# Shaping a minibinder against a DUF7674 domain-containing protein

The target is a DUF7674 domain-containing protein: MFPELTAKMAVHEDFMTTSKMEVFAQATTNAIAEGQLTTASKYLSFIDNKLNTVSAQAYEYIDVYYVEHLFWRANKATCQHGWPLLSKQLQQLYMDFHGKAACD

The starting minibinder is: QSEDEVPSVSVLYDALLELMILFAALVGKSTSEVRKVLAENLREVEEEMERYARRRARRLKRRRR

Structure prediction before any mutation:
């Protein structure tokens, strides 16, 4: 549970879940860029656990709107610091779409 | 081949419901009205599904950073 994200999520109506997923991905990337690596790890762990329990279509929504969006407009240092925080499942989803690790 | 086709409306609707529950859990909100909110906003939900269909079509392309 991450009440600090409430205001960022409230920008979108409750049913705009794919937009909220991209907000969450950007919040994760921003936490890494700001050196808040424990916070970023908690966000990534939340998503990683959800991927294990959701339906195939919800899995796809998370893949498309969260994982694909990770490191959007991030500088090289952010990508290098953030990449090791991703689980193997998240790293594989990222590489399946982007063709390479974020740190490459 | 079926992995390349857009899922049915009912499958997409159920997945959006799952995501609403996910975001309620994320920030510690109640999930009691989730189905009602989706049903009351069907036009906007259909627009979200259309955005998803366009994003899925672009998925074969690399995302720039």
């Amino acid at each position: 549970m991450f009440p600090e994200l409430t205001a960022k999520m409230a920008v979108h109506e409750d049913f705009m879940t794919t937009s909220k997923m991209e907000v969450f991905a950007q919040a994760t990337t921003n936490a890494i860029a700001e050196g808040q690596l424990t916070t970023a790890s908690k966000y990534l762990s939340f998503i990683d656990n959800k991927l294990n329990t959701v339906s195939a279509q919800a899995y796809e929504y998370i893949d498309v709107y969260y994982v694909e969006h990770l490191f959007w407009r991030a500088n090289k240092a952010t990508c290098q610091h953030g990449w090791p925080l991703l689980s193997k499942q998240l790293q594989q989803l990222y590489m399946d779409f982007h063709g390479k690790a974020a740190c490459d | 081949q079926s992995e390349d086709e857009v899922p049915s409306v009912s499958v997409l609707y159920d997945a959006l419901l799952e995501l609403m529950i996910l975001f309620a859990a994320l920030v510690g909100k109640s999930t009691s009205e989730v189905r009602k909110v989706l049903a009351e906003n069907l036009r906007e939900v259909e627009e979200e599904m259309e955005r998803y269909a366009r994003r899925r079509a672009r998925r074969l392309k690399r995302r720039r950073r």

Every structure and every effect on binding described here comes from computation, not experiment.

## The binder's first helix and the target's N-terminal region

Q: Is the binder variant L16F+M20V+V27E stronger than the starting design, our first reference?

A: No, it is predicted to be much weaker. In the reference, binder L16 touches target Y61, M20 touches target D14, F15 and T17, and V27 meets target L5. The variant cannot be placed reliably, so contacts give no explanation, though a charge beside hydrophobic L5 may be costly.

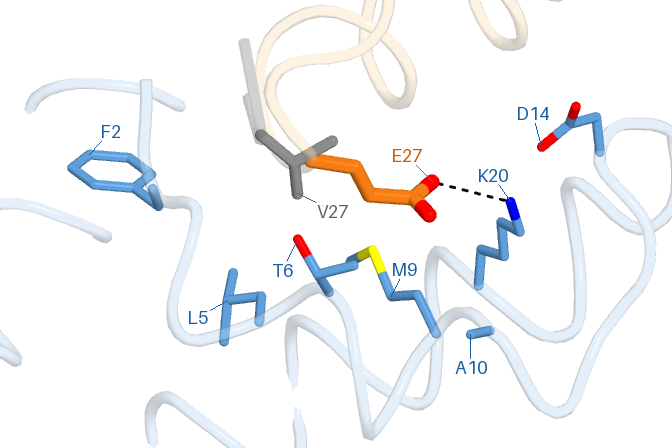
V27E near target L5, T6 and M9, with the old side chain gray, the new one orange and target residues blue. Each close-up shows one of several predicted models, with close polar atoms joined by dashes; some don't hold up in repeat predictions, and the text doesn't count them.

Q: Is V9R+V27L+R51K likely to harm binding?

A: No, it is predicted to help, and this variant becomes the reference. The longer binder L27 keeps target L5 and also reaches T6 and M9. Binder position 9 has no lasting contact either way, and 51 still only grazes target Y65. Fuller hydrophobic packing is a plausible reason, but no substitution is isolated.

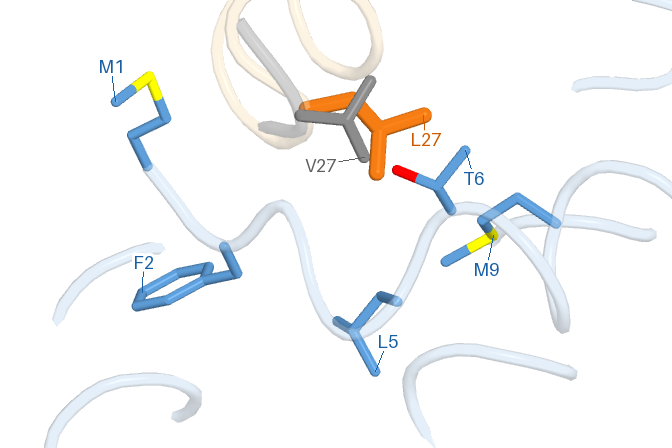
V27L beside target L5, T6 and M9.

Q: Where does L27M+Y52F belong: stronger binder, weaker binder or no change?

A: Weaker, by a large predicted margin. Binder M27 loses target L5. On the second helix, binder F52 lacks the hydroxyl that hydrogen-bonded to target Q57, although it adds packing against V64 and Y65. Either loss could matter.

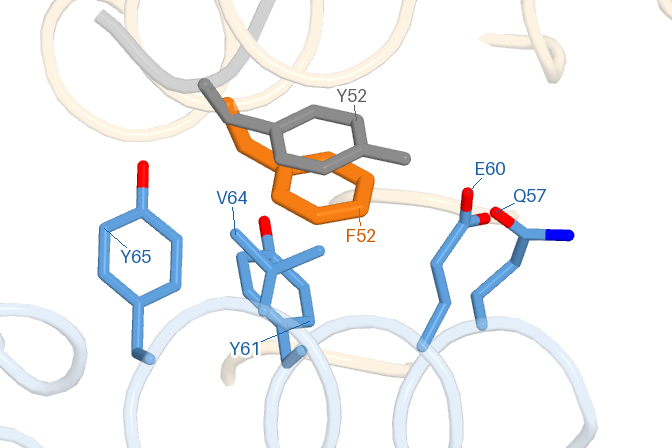
Y52F among target Q57, E60, Y61, V64 and Y65.

Q: F23L+A25S: keep or toss?

A: Keep; predicted binding improves, and both substitutions join the reference. Binder L23 meets the same target residues as the ring did: M9, T17, K20 and M21. Binder S25 brushes target F46 and K50 as well as M1. Leucine may fit more comfortably, but contacts elsewhere are both gained and lost, leaving the cause open.

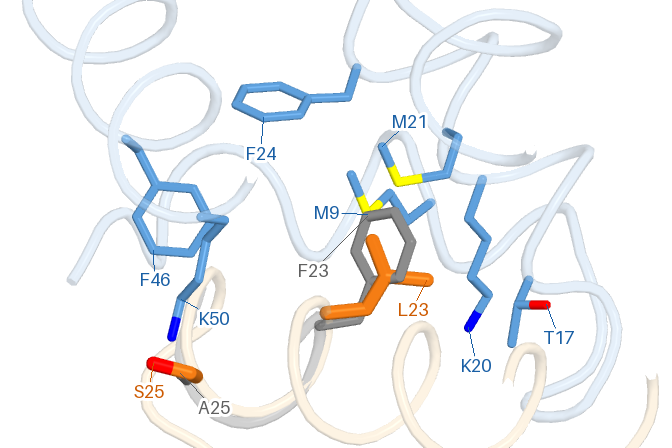
F23L+A25S with target M9, T17, K20, M21, F46 and K50.

## Both helices around target T17 and Y61

Q: Is K29R+Y52F worth making?

A: Probably not; binding is predicted to fall. In the binder's loop, R29 gains a salt bridge to target D14 but sits near the like charge of target K20. Binder F52 gives up the hydrogen bonds that Y52 now makes to both target Q57 and E60. Repulsion and lost bonds may outweigh the new bridge.

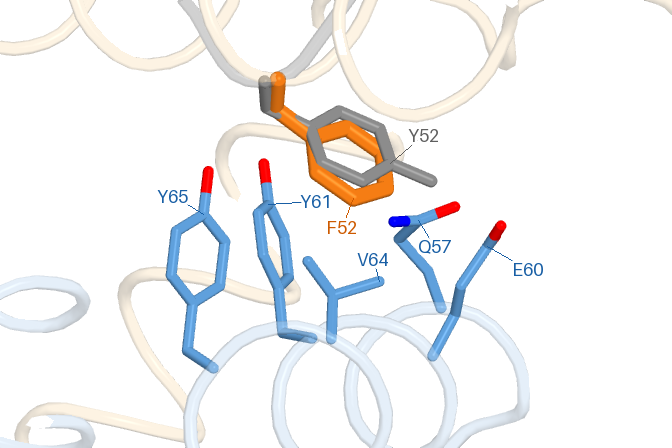
Y52F beside target Q57, E60 and Y61.

Q: Does L16Y+L19I+L60V bind more strongly than the reference?

A: No, the prediction is far weaker. Binder Y16 leaves target Y61 for T17 and a hydrogen bond to the F15 backbone. Binder I19 keeps target T17, Y61 and I62 and adds A58, while binder A15 and M20 lose contacts. Binder position 60 stays uninvolved. The new shapes may unsettle the first helix.

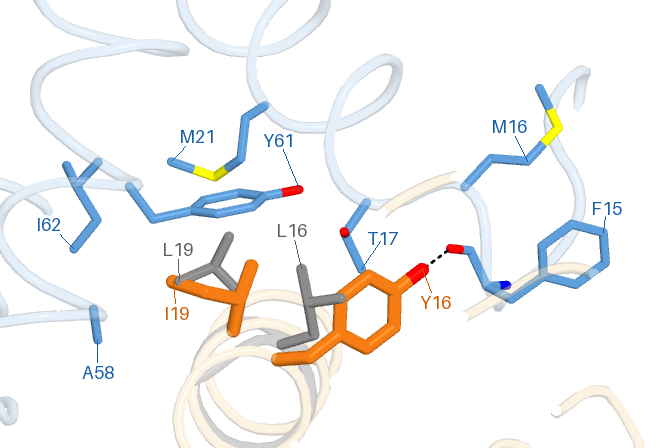
L16Y+L19I near target F15, T17, A58, Y61 and I62.

Q: Is V11A+L19I+Y52F likely to be harmful?

A: Yes, a loss of binding is expected. The shorter binder A11 scarcely reaches target Q57, and binder L12 and F52 lose that residue too. Binder I19 adds target M21 and A58, apparently without making up for the looser hold on Q57.

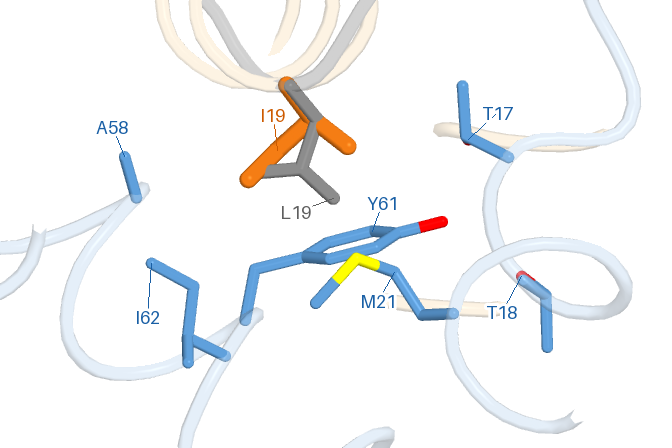
L19I among target T17, M21, A58, Y61 and I62.

Q: Which bin suits L19I+M20V+Y52F: stronger, weaker or unchanged?

A: Much weaker, by prediction. Binder V20 keeps target T17 but loses D14, and binder F52 lacks tyrosine's hydrogen bonds. Binder I19 again gains contacts while binder A15 loses target A58 and Y61, suggesting that a local gain disturbs the neighboring helical turn.

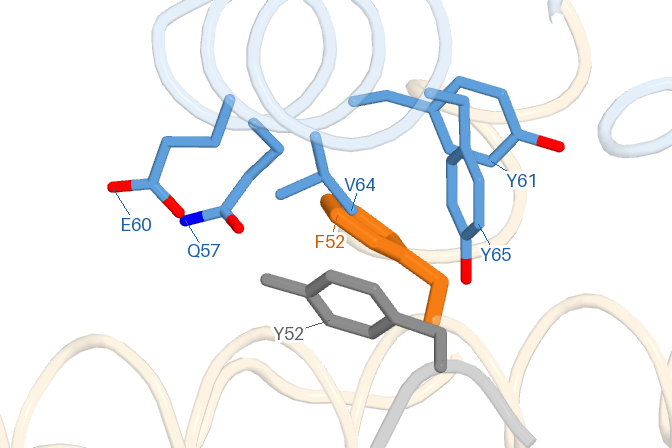
Y52F with target Q57, E60, Y61 and Y65.

Q: For binding, should we keep or toss L19Q+S25R+E48S?

A: Toss; modelled binding drops sharply. No trustworthy complex emerges, so the new contacts are unknown. Polar glutamine may suit binder position 19 poorly, since it faces target Y61 and I62. Serine may also be too short to keep binder E48's hydrogen bond to target T18.

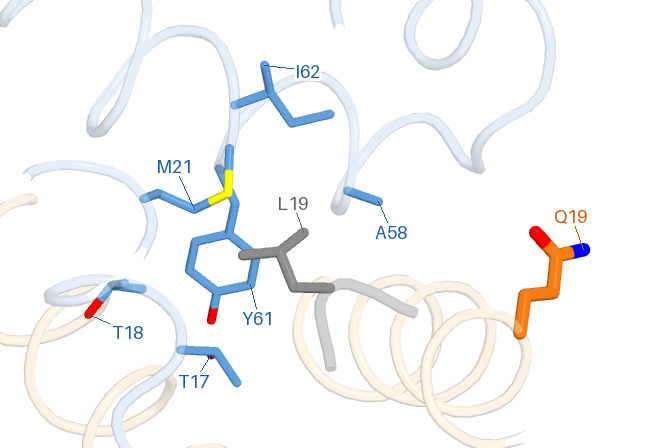
L19Q overlaid on the reference's pose, near target T17, M21, Y61 and I62.

Q: Would E18Q+L19I be worthwhile?

A: Probably not, as weaker binding is predicted. Binder Q18 drops a charge but preserves the hydrogen bonds to target S55. Binder I19 adds target M21, and binder A15 again loses target Y61. That recurring loss casts suspicion on isoleucine without clearing glutamine.

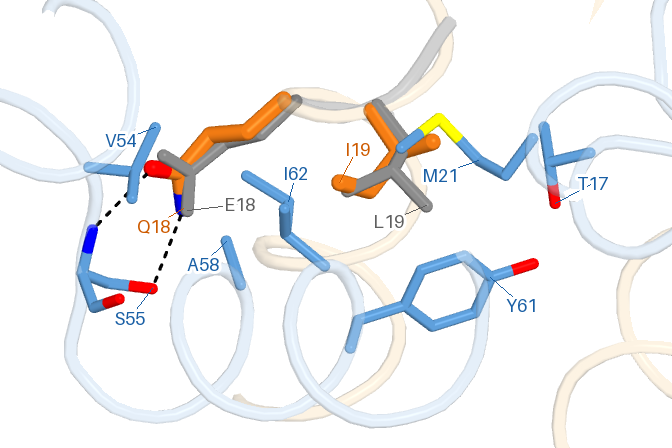
E18Q+L19I beside target M21, S55, A58 and Y61.

Q: Is L19I+Y52F a stronger binder than the reference?

A: No, it is computed to be far weaker. Binder F52 forfeits the bonds to target Q57 and E60, and binder I19 picks up target A58 as binder A15 loses it. The same pair fares less badly with V11A, a difference the contacts do not explain.

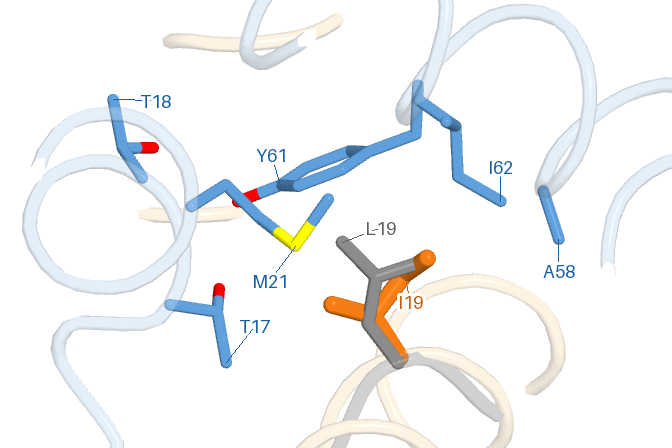
L19I near target T17, M21, A58 and Y61.

Q: Should we expect L16Y+M20V to hurt binding?

A: Yes, the predicted harm is large. Binder Y16 keeps target Y61 this time, adding T17 and a hydrogen bond to the F15 backbone, while binder V20 loses target D14. A bulky ring at 16, a short branched residue at 20, or both may fit poorly, consistent with the first round.

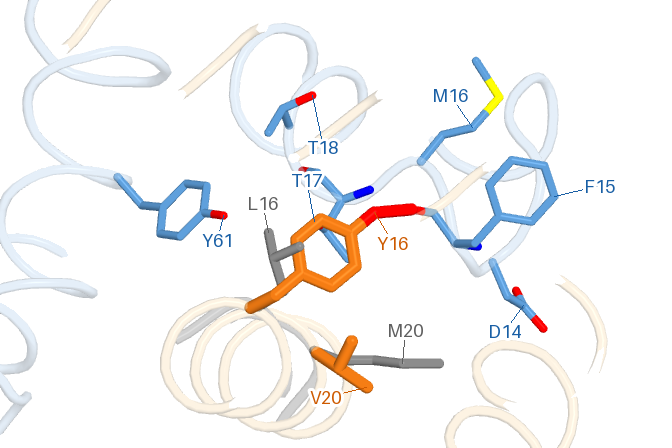
L16Y+M20V with target D14, F15, T17 and Y61.

Q: How would you sort E18Q+Y52F: stronger, weaker or no change?

A: Weaker, in the prediction. Binder Q18 still hydrogen-bonds to target S55. Binder F52 spreads onto target V64 and Y65 but cannot bond to Q57 and E60, so extra packing seems a poor exchange for the hydroxyl.

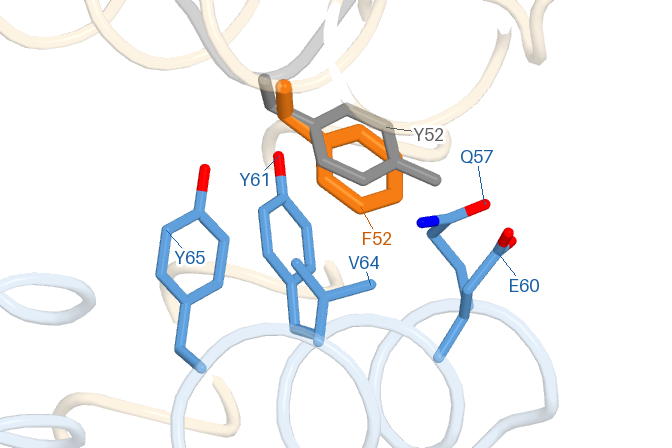
Y52F near target Q57, E60, V64 and Y65.

Q: L26F+Y52H: one to keep or one to toss?

A: Toss; predicted binding worsens greatly. Binder L26 nestles among target F2, L5, F24 and F46. Phenylalanine retains these and the backbone hydrogen bond to F2, and adds target M9 and Y43, but may crowd the pocket. Binder H52 bonds to target Y65 instead of Q57 and E60. The two effects cannot be separated.

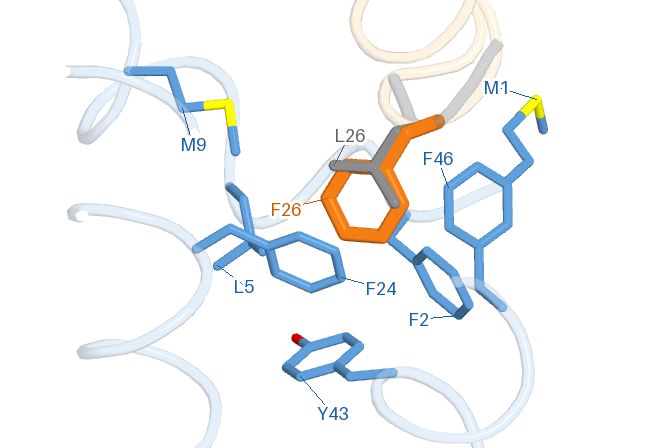
L26F among target F2, L5, M9, F24, Y43 and F46.

## The binder's C-terminal stretch and the neighboring interface

Q: Is L19I+R65Q worth a try?

A: Probably not; a steep fall in binding is predicted. Binder position 65 has no stable target contact before or after, so this round comes closest to isolating L19I. Binder I19 adds target M21 and A58, while binder A15 loses target A58 and Y61. Isoleucine branches nearer the backbone than leucine, which may change how the helix sits.

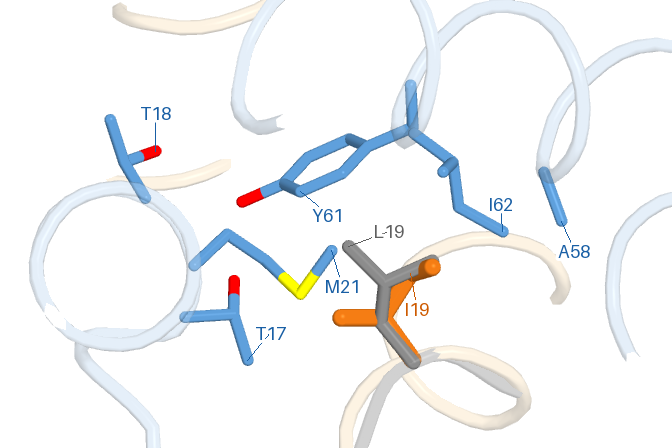
L19I with target M21, A58, Y61 and I62.

Q: Does S25L+R59A+R62M make a stronger binder?

A: No, it is modelled as weaker. Binder A59 loses salt bridges to target D63 and E68 and packing against V64 and F97. Binder M62 loses both packing and a hydrogen bond at target F97, while binder L25 remains peripheral. Releasing this end of the second helix is the likely cost.

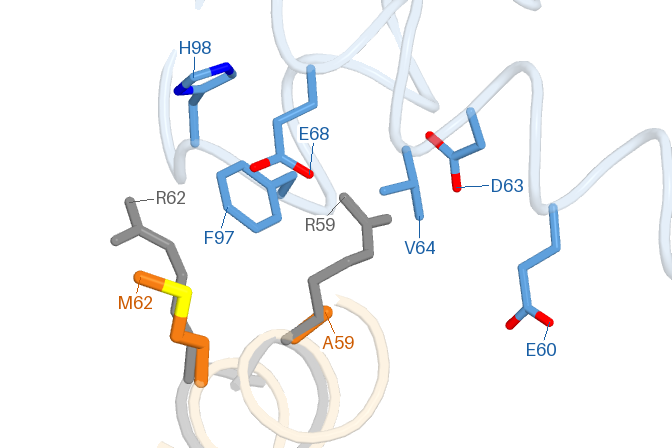
R59A+R62M near target D63, V64, E68 and F97.

Q: Is Y52F+R56K likely to damage binding?

A: Yes, it is predicted to. Binder K56 forms a salt bridge with target E60, which arginine only skimmed, but binder F52 again lacks the bonds to target Q57 and E60. The new charge pair apparently cannot replace them.

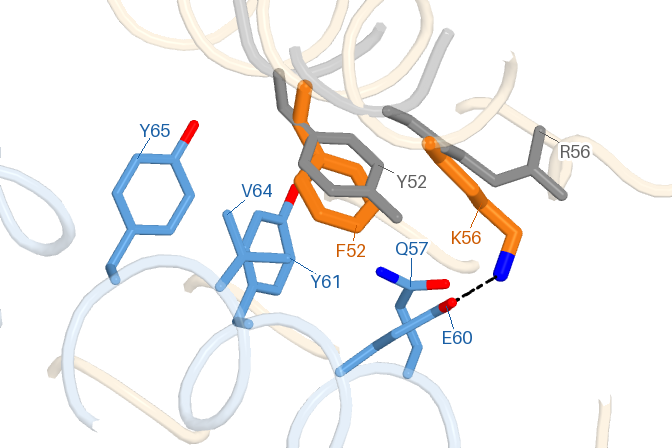
Y52F+R56K beside target Q57, E60 and Y61.

## The whole interface

The best design comes from round four, carries V9R+F23L+A25S+V27L+R51K, and is predicted to bind far better than the start: QSEDEVPSRSVLYDALLELMILLASLLGKSTSEVRKVLAENLREVEEEMEKYARRRARRLKRRRR

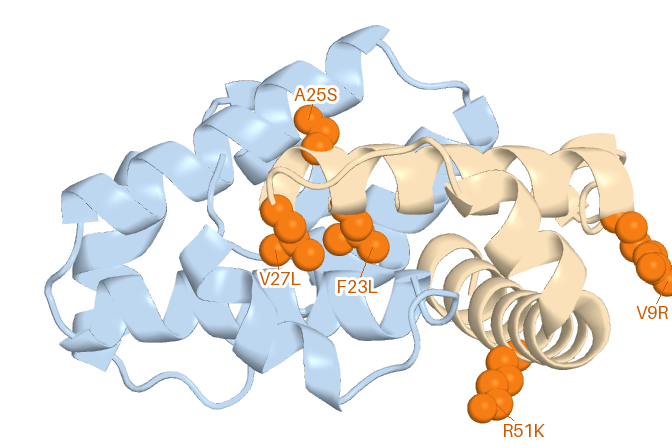
The final complex, with the target pale blue, the binder pale orange and side chains that differ from the start as orange spheres.

On the binder's first helix, the predictions favor a leucine-rich face: L19 against target T17, Y61 and I62, L23 against target M9 and M21, L26 in the pocket by target F2, and L27 against target L5 and M9. Small binder A15 lies against target A58 and Y61, and binder E18 hydrogen-bonds to target S55.

On the second helix, they favor side chains that both pack and make polar bonds. Binder E48 pairs with target T18, binder Y52 with target Q57 and E60, and binder arginines 55, 59 and 62 with target E22, D63, E68 and F97.

They disfavor variants with isoleucine or glutamine at binder position 19, rings at 16 or 26, valine at 20, glutamate or methionine at 27, a replaced Y52, or the loss of R59 and R62. These substitutions always come with others, so the recurring ones, L19I and Y52F, give the firmest warnings. Both can add contacts, yet the predictions appear to prefer a well-seated helix and intact hydrogen bonds.